# Interface substitutions in a nanobody designed against GrpE

GrpE is the bacterial nucleotide exchange factor for the chaperone DnaK. The site considered here combined a helical surface with neighbouring strands and loops. Structures and changes in binding were computed, and none was measured experimentally.

Target sequence: MQNNNAKVKGEQKETNKKDEKDLKIEELENQNKRVLADYRNLENRAGQERGEWILKANKQLLLNILPVLDTLIQASKHSGNESLTLSLQQFAGILEKEGVRKIETLGKNFDPNLMEGIQTIEGEDGKVIEELRTGYMLYDKVLRPAQVSVGKGK

Starting nanobody: EVQLVESGGGVVQPGGSLRLSCAASGFTSNKLIMYWYRQAAGIERELIASIMENGFAYYVDSVKGRFTISRDNSENTMYLQMNSLRAEDTGLYYCARDRVAGGFWGIDWNPEKLYWGQGTLVTVSS

Predicted structure:
Amino acid sequence: MQNNNAKVKGEQKETNKKDEKDLKIEELENQNKRVLADYRNLENRAGQERGEWILKANKQLLLNILPVLDTLIQASKHSGNESLTLSLQQFAGILEKEGVRKIETLGKNFDPNLMEGIQTIEGEDGKVIEELRTGYMLYDKVLRPAQVSVGKGK
Amino acid sequence: EVQLVESGGGVVQPGGSLRLSCAASGFTSNKLIMYWYRQAAGIERELIASIMENGFAYYVDSVKGRFTISRDNSENTMYLQMNSLRAEDTGLYYCARDRVAGGFWGIDWNPEKLYWGQGTLVTVSS
């Protein structure tokens, strides 16, 4: 029971040695907290970068597939083939799960963020009159803009 | 305004031939599918042939081998050459053209999303 610590120099030297060990322990604990924080920050940055890499890889593959998808959609409309239509619906389900959605065009206002105005034709000013190529979103980003004909009033 | 105008219909004997034309005006792109439909009395319109931008053609079985669809992209005109005509080919023949390339999700062909011509009458009778 040495709560009083009344001894001047002896307790100061013993207290100084305890203070040195306590300071070293605190220093090591603070260093450990800093390393853990740095690790968590690195882990967060690595996760973000990996997500960006995966998105970019999927984007390029999807871009290479889209012209084939365009042809298959037209073939389905052209023939009314039930087997082809079912296969395209399955393909659409997979694409939707990967975050792909069609850009809505016909009758909408022209939006240069989502669409390319290929030409103007007679119709309601600023409205999309025709869709010449389907556009797609990948999550909240444009994967491929739609190509449209935009109305210009008489 | 965009318009489709059919011509070439008429009266012909069984075994005869006719050539239908569809002139498209107000369009500047040939990327969209064009179609021939026919409507016999009391029956809904039926697709009989269609042609894609690249010239690939589709025919229903009842006209395959007898009808030939073609398109002249420079003149924005589609044709239907009808040979070996039969009485059951009698009807009103319509030209149609897509307004949209898409339709992927819930592939939903909707006739209201097509441009339609007025139709040209073909009568096959002896």

Residues were numbered sequentially along each chain, not by an antibody scheme. All substitutions were in the nanobody, which approached GrpE through its three binding loops, CDR1 to CDR3. Each variant was built on and compared with the current lead, initially the starting design.

## 1. L32F, S50G and R97Q

Together, L32F, S50G and R97Q were predicted to diminish binding sharply, and were discarded. In the lead, L32 in CDR1 rested against target L132, S50 in CDR2 hydrogen-bonded to target H78, and R97 in CDR3 formed a salt bridge with target E130. The variant could not be placed reliably, so the added bulk, lost hydroxyl and lost charge all remained possible causes.

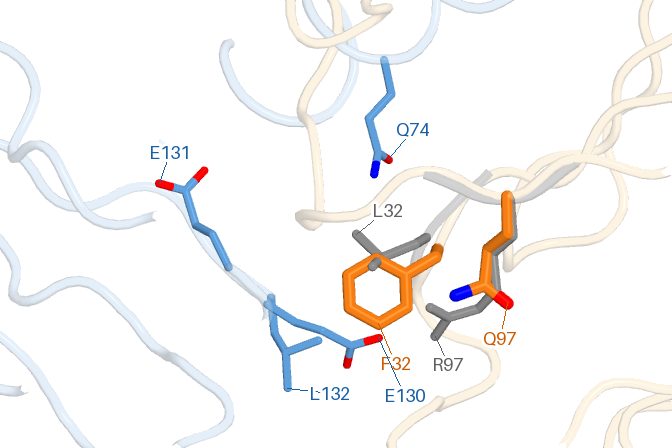
L32F and R97Q overlaid on the earlier pose, with old side chains gray, new ones orange, and target Q74, E130, E131 and L132 blue. These views use one predicted model apiece and draw its polar contacts as dashes; some don't hold up in repeat predictions, and the text doesn't count them.

## 2. K31Y, A101H and F104Y

Predicted affinity fell with K31Y, A101H and F104Y, and the lead stood. K31 in CDR1 and A101 in CDR3 had made backbone hydrogen bonds to target Q74 and E131, respectively, while F104 lay among target L69, I73, L88, A92 and L95. A hydroxyl may have suited that nonpolar patch poorly, or histidine may have crowded the backbone pairing, but the new arrangement was uncertain.

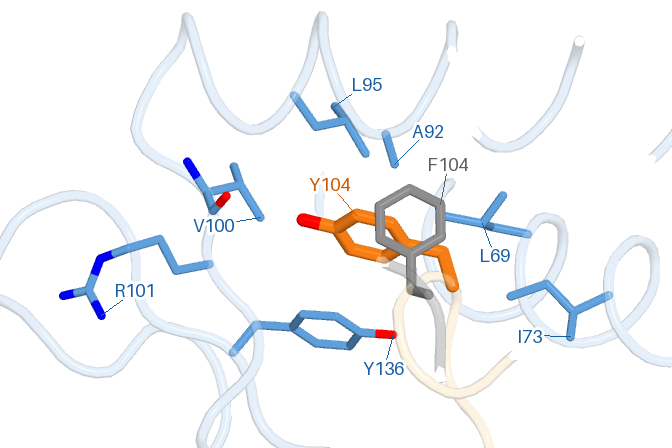
F104Y among target L69, I73, A92 and L95.

## 3. T28V, K31R and A101P

The variant carrying T28V, K31R and A101P was less likely to bind, by the model, and was dropped. T28 in CDR1 had hydrogen-bonded to target Q119, which a valine side chain cannot do. Proline lacks an amide hydrogen and could have disturbed the pairing of A101 with target E131. No dependable structure emerged to test either idea.

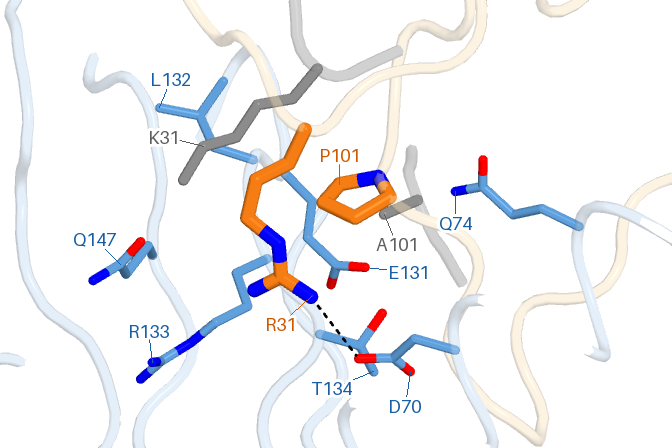
A101P and K31R near target D70, Q74, E131 and L132.

## 4. L32T, A101P and I107P

L32T, A101P and I107P were jointly predicted to be deleterious and were not kept. L32 had contacted target L132, and I107 in CDR3 had lain against the target helix at T85 and L88. The variant's position was unresolved, but threonine offered less nonpolar surface, and the prolines may have restricted the shape of CDR3.

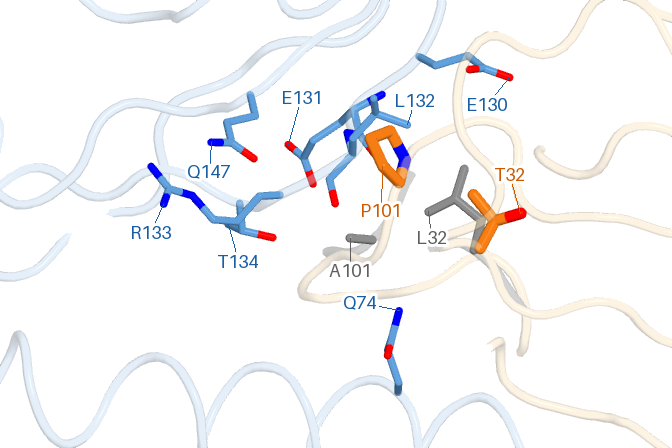
A101P and L32T overlaid on the earlier pose, beside target E130, E131 and L132.

## 5. K31D, D108S and L114D

With K31D, D108S and L114D, predicted affinity fell, leaving the lead unchanged. Only K31 had engaged the target, through its backbone bond to Q74, whereas D108 and L114 in CDR3 had no persistent partners. The model gave no trustworthy complex, and the earlier contacts did not explain the decline.

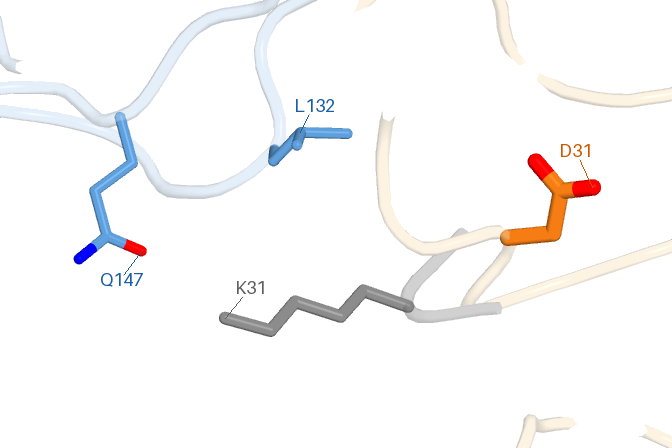
K31D overlaid on the earlier pose, near target L132 and Q147.

## 6. V100I, I107L and K113D

The CDR3 substitutions V100I, I107L and K113D were predicted to boost binding, and this variant became the current lead. I100 preserved valine's backbone bond to target K77 and its contacts with target L106 and E131. L107 lay against target L88 and Q89 instead of T85 and L88, while position 113 remained without a stable partner.

Nearby, A101 gained backbone bonds to target Q74 and K77, and W105 reached target R101. Nanobody E1 also lost its close approach to the like-charged target E122. CDR3 may have seated more snugly, although no single substitution could be credited.

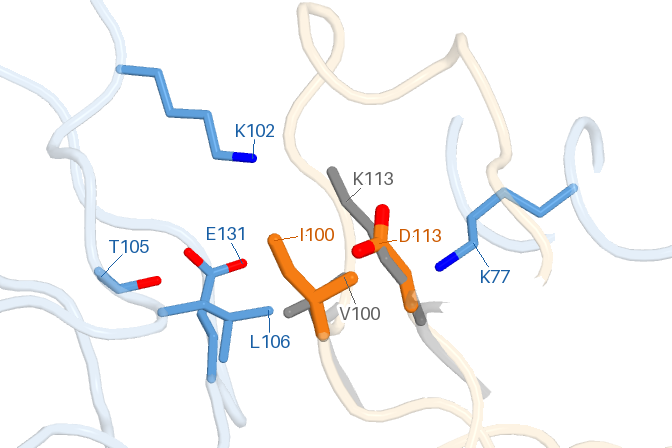
V100I and K113D, with target K77, L106 and E131.

## 7. A57Y, D98Q and W109Y

Predicted affinity fell steeply with A57Y, D98Q and W109Y, which were rejected. A57 in CDR2 had only grazed target H78. In CDR3, D98 had formed a salt bridge with target K77, and W109 had covered target S76 and K77. Losing both the charge and the broad ring around that lysine was a plausible cause, though no reliable geometry was obtained.

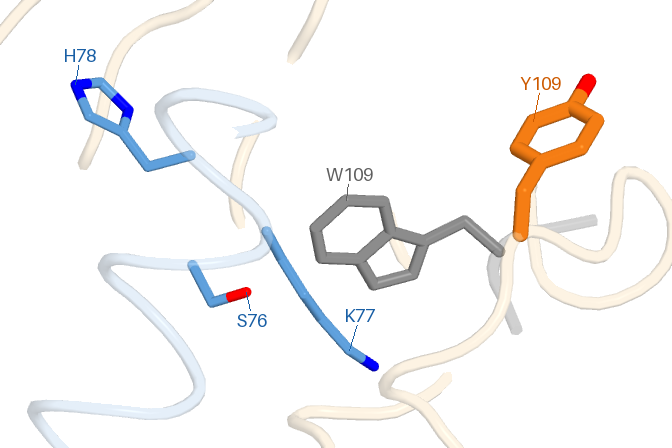
W109Y beside target S76, K77 and H78.

## 8. L32T, Y58F and I100S

Combining L32T, Y58F and I100S made the nanobody much less likely to bind, by the model, and the lead was retained. L32 had contacted target L132, Y58 in CDR2 target H78 and S79, and I100 target L106 and E131. The complex was poorly defined, but small polar residues at 32 and 100 would probably cover the target's leucines less well.

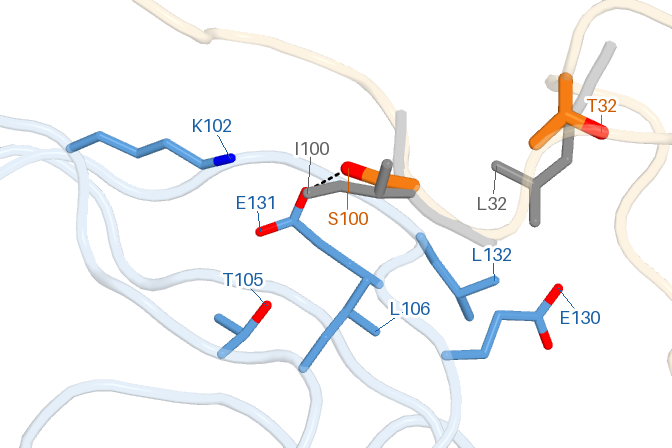
I100S and L32T with target L106, E131 and L132.

## 9. Y35W, R97N and L107F

Y35W, R97N and L107F were predicted to be strongly deleterious as a set and were abandoned. Y35 in CDR1 had brushed target K77, R97 had paired with target E130, and L107 had met target L88 and Q89. Without a credible placement, crowding by the larger rings could not be distinguished from the effect of replacing arginine.

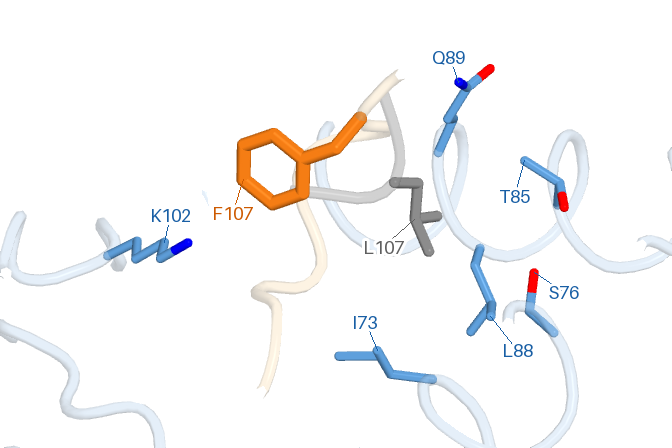
L107F near target T85, L88 and Q89.

## 10. Y115R

On its own, Y115R was predicted to be roughly neutral and was not adopted. This CDR3 tyrosine had lain against target E130 and hydrogen-bonded to it. Arginine only skimmed target I129 and E130, forming no salt bridge despite its complementary charge, and W109 lost contact with target S76. The tyrosine's interactions therefore appeared dispensable.

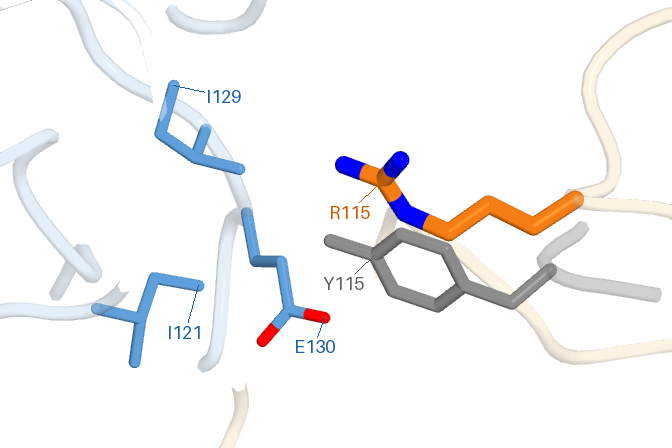
Y115R beside target I121, I129 and E130.

## 11. T28I, G103S and E112G

T28I, G103S and E112G were predicted to diminish binding and were set aside. Position 28 traded a faint contact with target Q119 for one with target E130. In CDR3, position 103 stayed lightly against target I73 and K102 but left E131, and position 112 had no lasting contact in either form. W105 gained target L95 while L107 lost target L88, suggesting a loop shift that did not clearly explain the result.

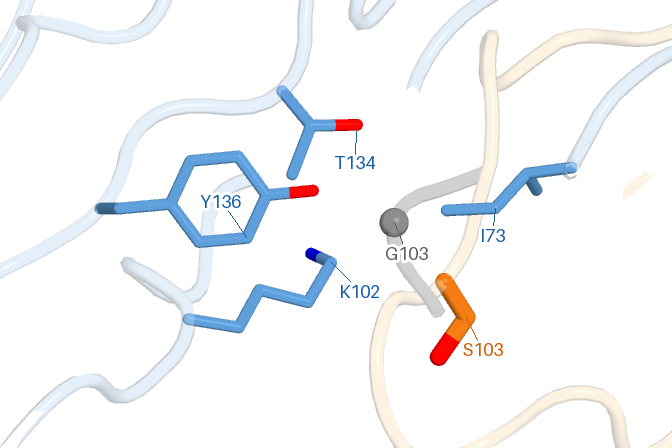
G103S near target I73, K102, T134 and Y136.

## 12. R97K

Predicted affinity rose with R97K, which was carried forward in the current lead. The salt bridge to target E130 disappeared, and lysine found no steady partner. Instead, T28 and the backbone of S29 hydrogen-bonded to that glutamate, and R99 bonded to the backbone of target I129. Contacts of W105, L107 and W109 with target R101, L88 and S76, respectively, were lost. The smaller cation may have let CDR1 reach the glutamate while preserving a favorable local charge.

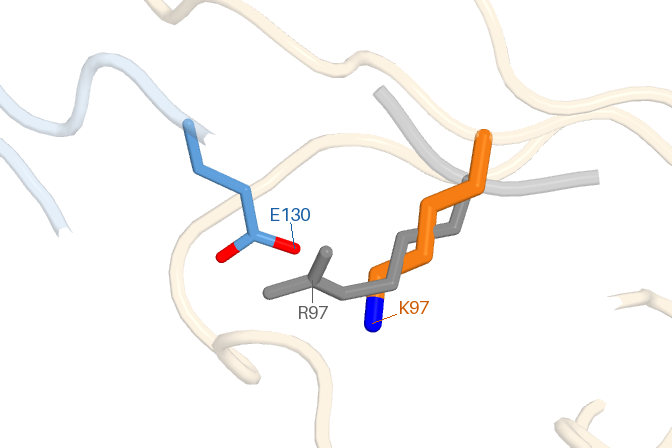
R97K and target E130.

## 13. K31T, F104N and D108K

K31T, F104N and D108K were together predicted to be beneficial, and all entered the current lead. K31 had by now no stable contact, and threonine lightly touched target L132. F104 had rested on target I73, whereas asparagine only grazed target K102. Position 108 stayed unengaged, and I33 lost contact with target Q74. These changes did not account for the gain, but showed that an aromatic residue at 104 was unnecessary in this background.

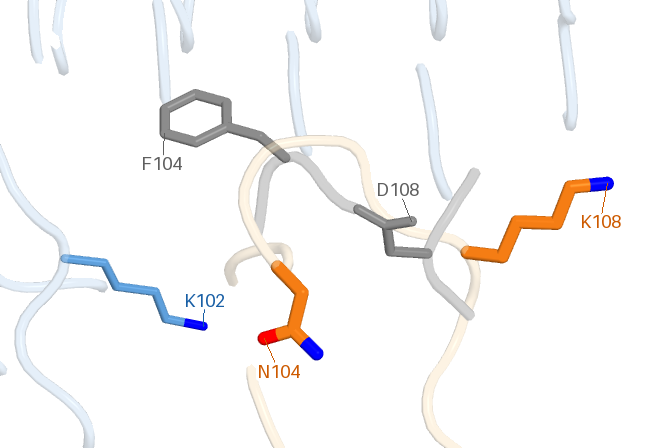
F104N and D108K near target K102, with the old nanobody overlaid on the new pose.

## 14. N30S, Y58F and L107I

Predicted affinity was essentially unchanged by N30S, Y58F and L107I, so the lead stood. Position 30 in CDR1 remained unengaged, and either side chain at 107 just reached target Q89. F58 stayed against target H78 and S79 but lost the hydrogen bond to the latter's backbone, while F56 replaced I33 as a contact for that histidine. The ring at 58 seemed to matter more than its hydroxyl.

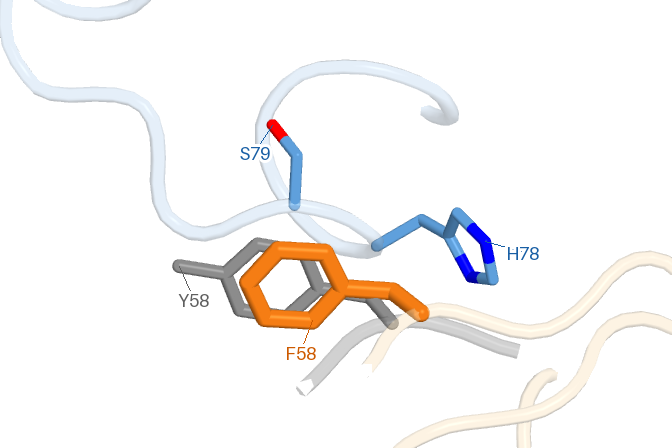
Y58F against target H78 and S79.

## 15. M52F, Y58F and G103Q

The set M52F, Y58F and G103Q was predicted to diminish binding greatly and was discarded. M52 and Y58 in CDR2 had both contacted target H78, and the G103 backbone had bonded to target K102. No convincing complex resulted. Since Y58F had been tolerated in variant 14, the rigid ring at 52 or the new side chain at 103 was the likelier cause.

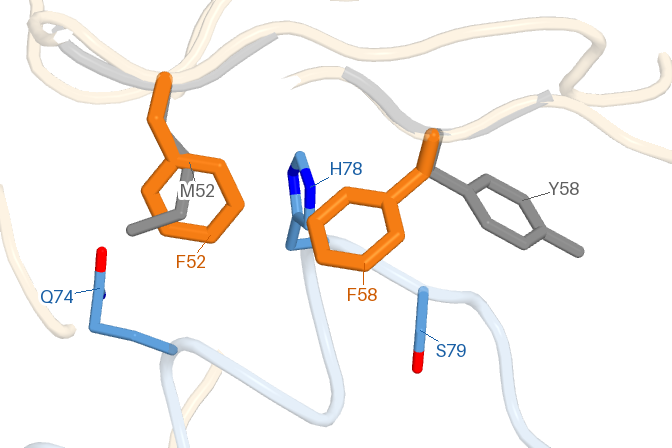
M52F and Y58F overlaid on the earlier pose, with target Q74, H78 and S79.

## 16. G106T

G106T left the nanobody about as likely to bind, by the model, and was not retained. Threonine kept this CDR3 position's backbone hydrogen bond to target Q89, so glycine was evidently not needed for it. New contacts of I33 with target Q74 and F56 with target H78 brought no clear benefit.

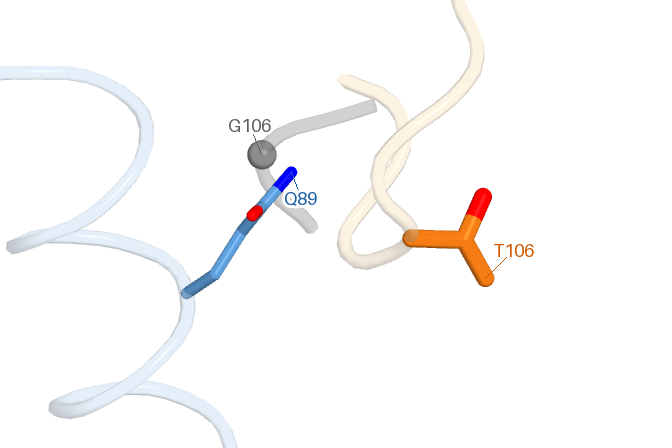
G106T beside target Q89, with the old nanobody overlaid on the new pose.

## 17. R99L

R99L was predicted to be deleterious, and arginine was kept. Leucine preserved this CDR3 residue's contact with target L106 and its backbone pairing with target E131, but could not hydrogen-bond to the backbone of target I129. CDR1 also rearranged: F27 moved from target Q119 and I121 to E130, and S29 lost its bond to that glutamate. New bonds from E1 and T28 to target E122 and Q119 apparently did not compensate, suggesting that arginine's polar tip helped align this edge of the interface.

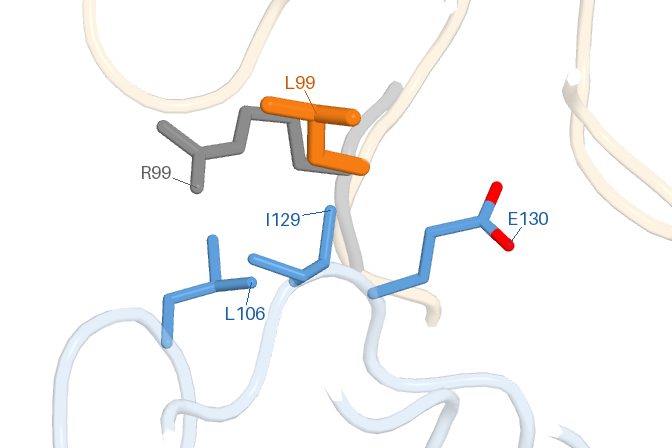
R99L with target L106, I129 and E130.

## 18. D98P, G103S and W109Y

With D98P, G103S and W109Y, predicted affinity fell sharply, and the variant was rejected. D98 had paired with target K77, W109 had rested against the same lysine, and the G103 backbone had bonded to target K102. The binding mode was uncertain. As in variant 7, disrupting the lysine's partners may have been responsible, perhaps compounded by a stiffer loop.

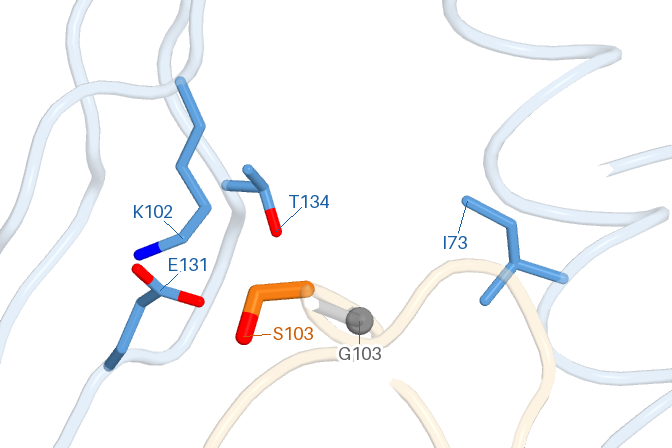
G103S near target I73, K102, E131 and T134.

## The resulting design and what the predictions favored

Variant 13 was the best design overall, with predicted binding far better than at the start. It carried K31T, R97K, V100I, F104N, I107L, D108K and K113D.

Final sequence: EVQLVESGGGVVQPGGSLRLSCAASGFTSNTLIMYWYRQAAGIERELIASIMENGFAYYVDSVKGRFTISRDNSENTMYLQMNSLRAEDTGLYYCAKDRIAGGNWGLKWNPEDLYWGQGTLVTVSS

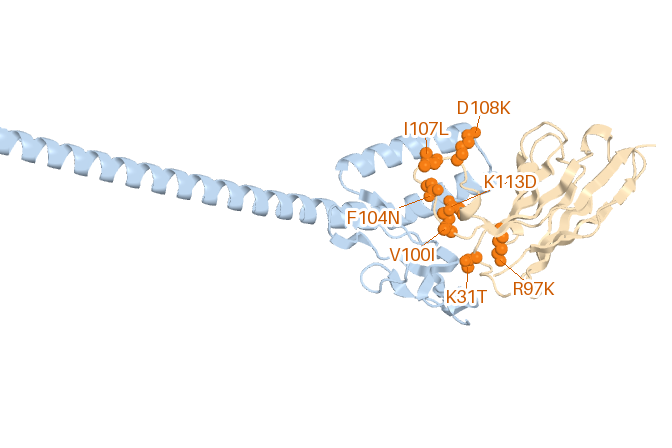
The final complex, with GrpE pale blue, the nanobody pale orange and side chains differing from the start as orange spheres.

The predictions favored an interface centred on CDR3 residues 98 to 103, whose backbone bonded to target Q74, K77, K102, E131 and T134. The best-supported side-chain preferences, each from a single substitution, were lysine over arginine at 97 and arginine over leucine at 99. Both accompanied a hydrogen bond from S29 to target E130.

Combined substitutions suggested, less directly, an acid at 98 and tryptophan at 109 around target K77, aliphatic residues at 32 and 100 against target L132 and L106, and small residues at 101 and 103. The hydroxyl of S50, flexible M52 and an aromatic ring at 58 surrounded target H78. W105 lay against target A92, L95, K102 and Y136, although it was never varied.

Positions 106 and 115 tolerated the replacements tried, and 104 did not require a ring. The predictions disfavored combinations that placed proline in CDR3, removed the charge at 97 or 98, made 32 or 100 polar, or enlarged 101 or 103.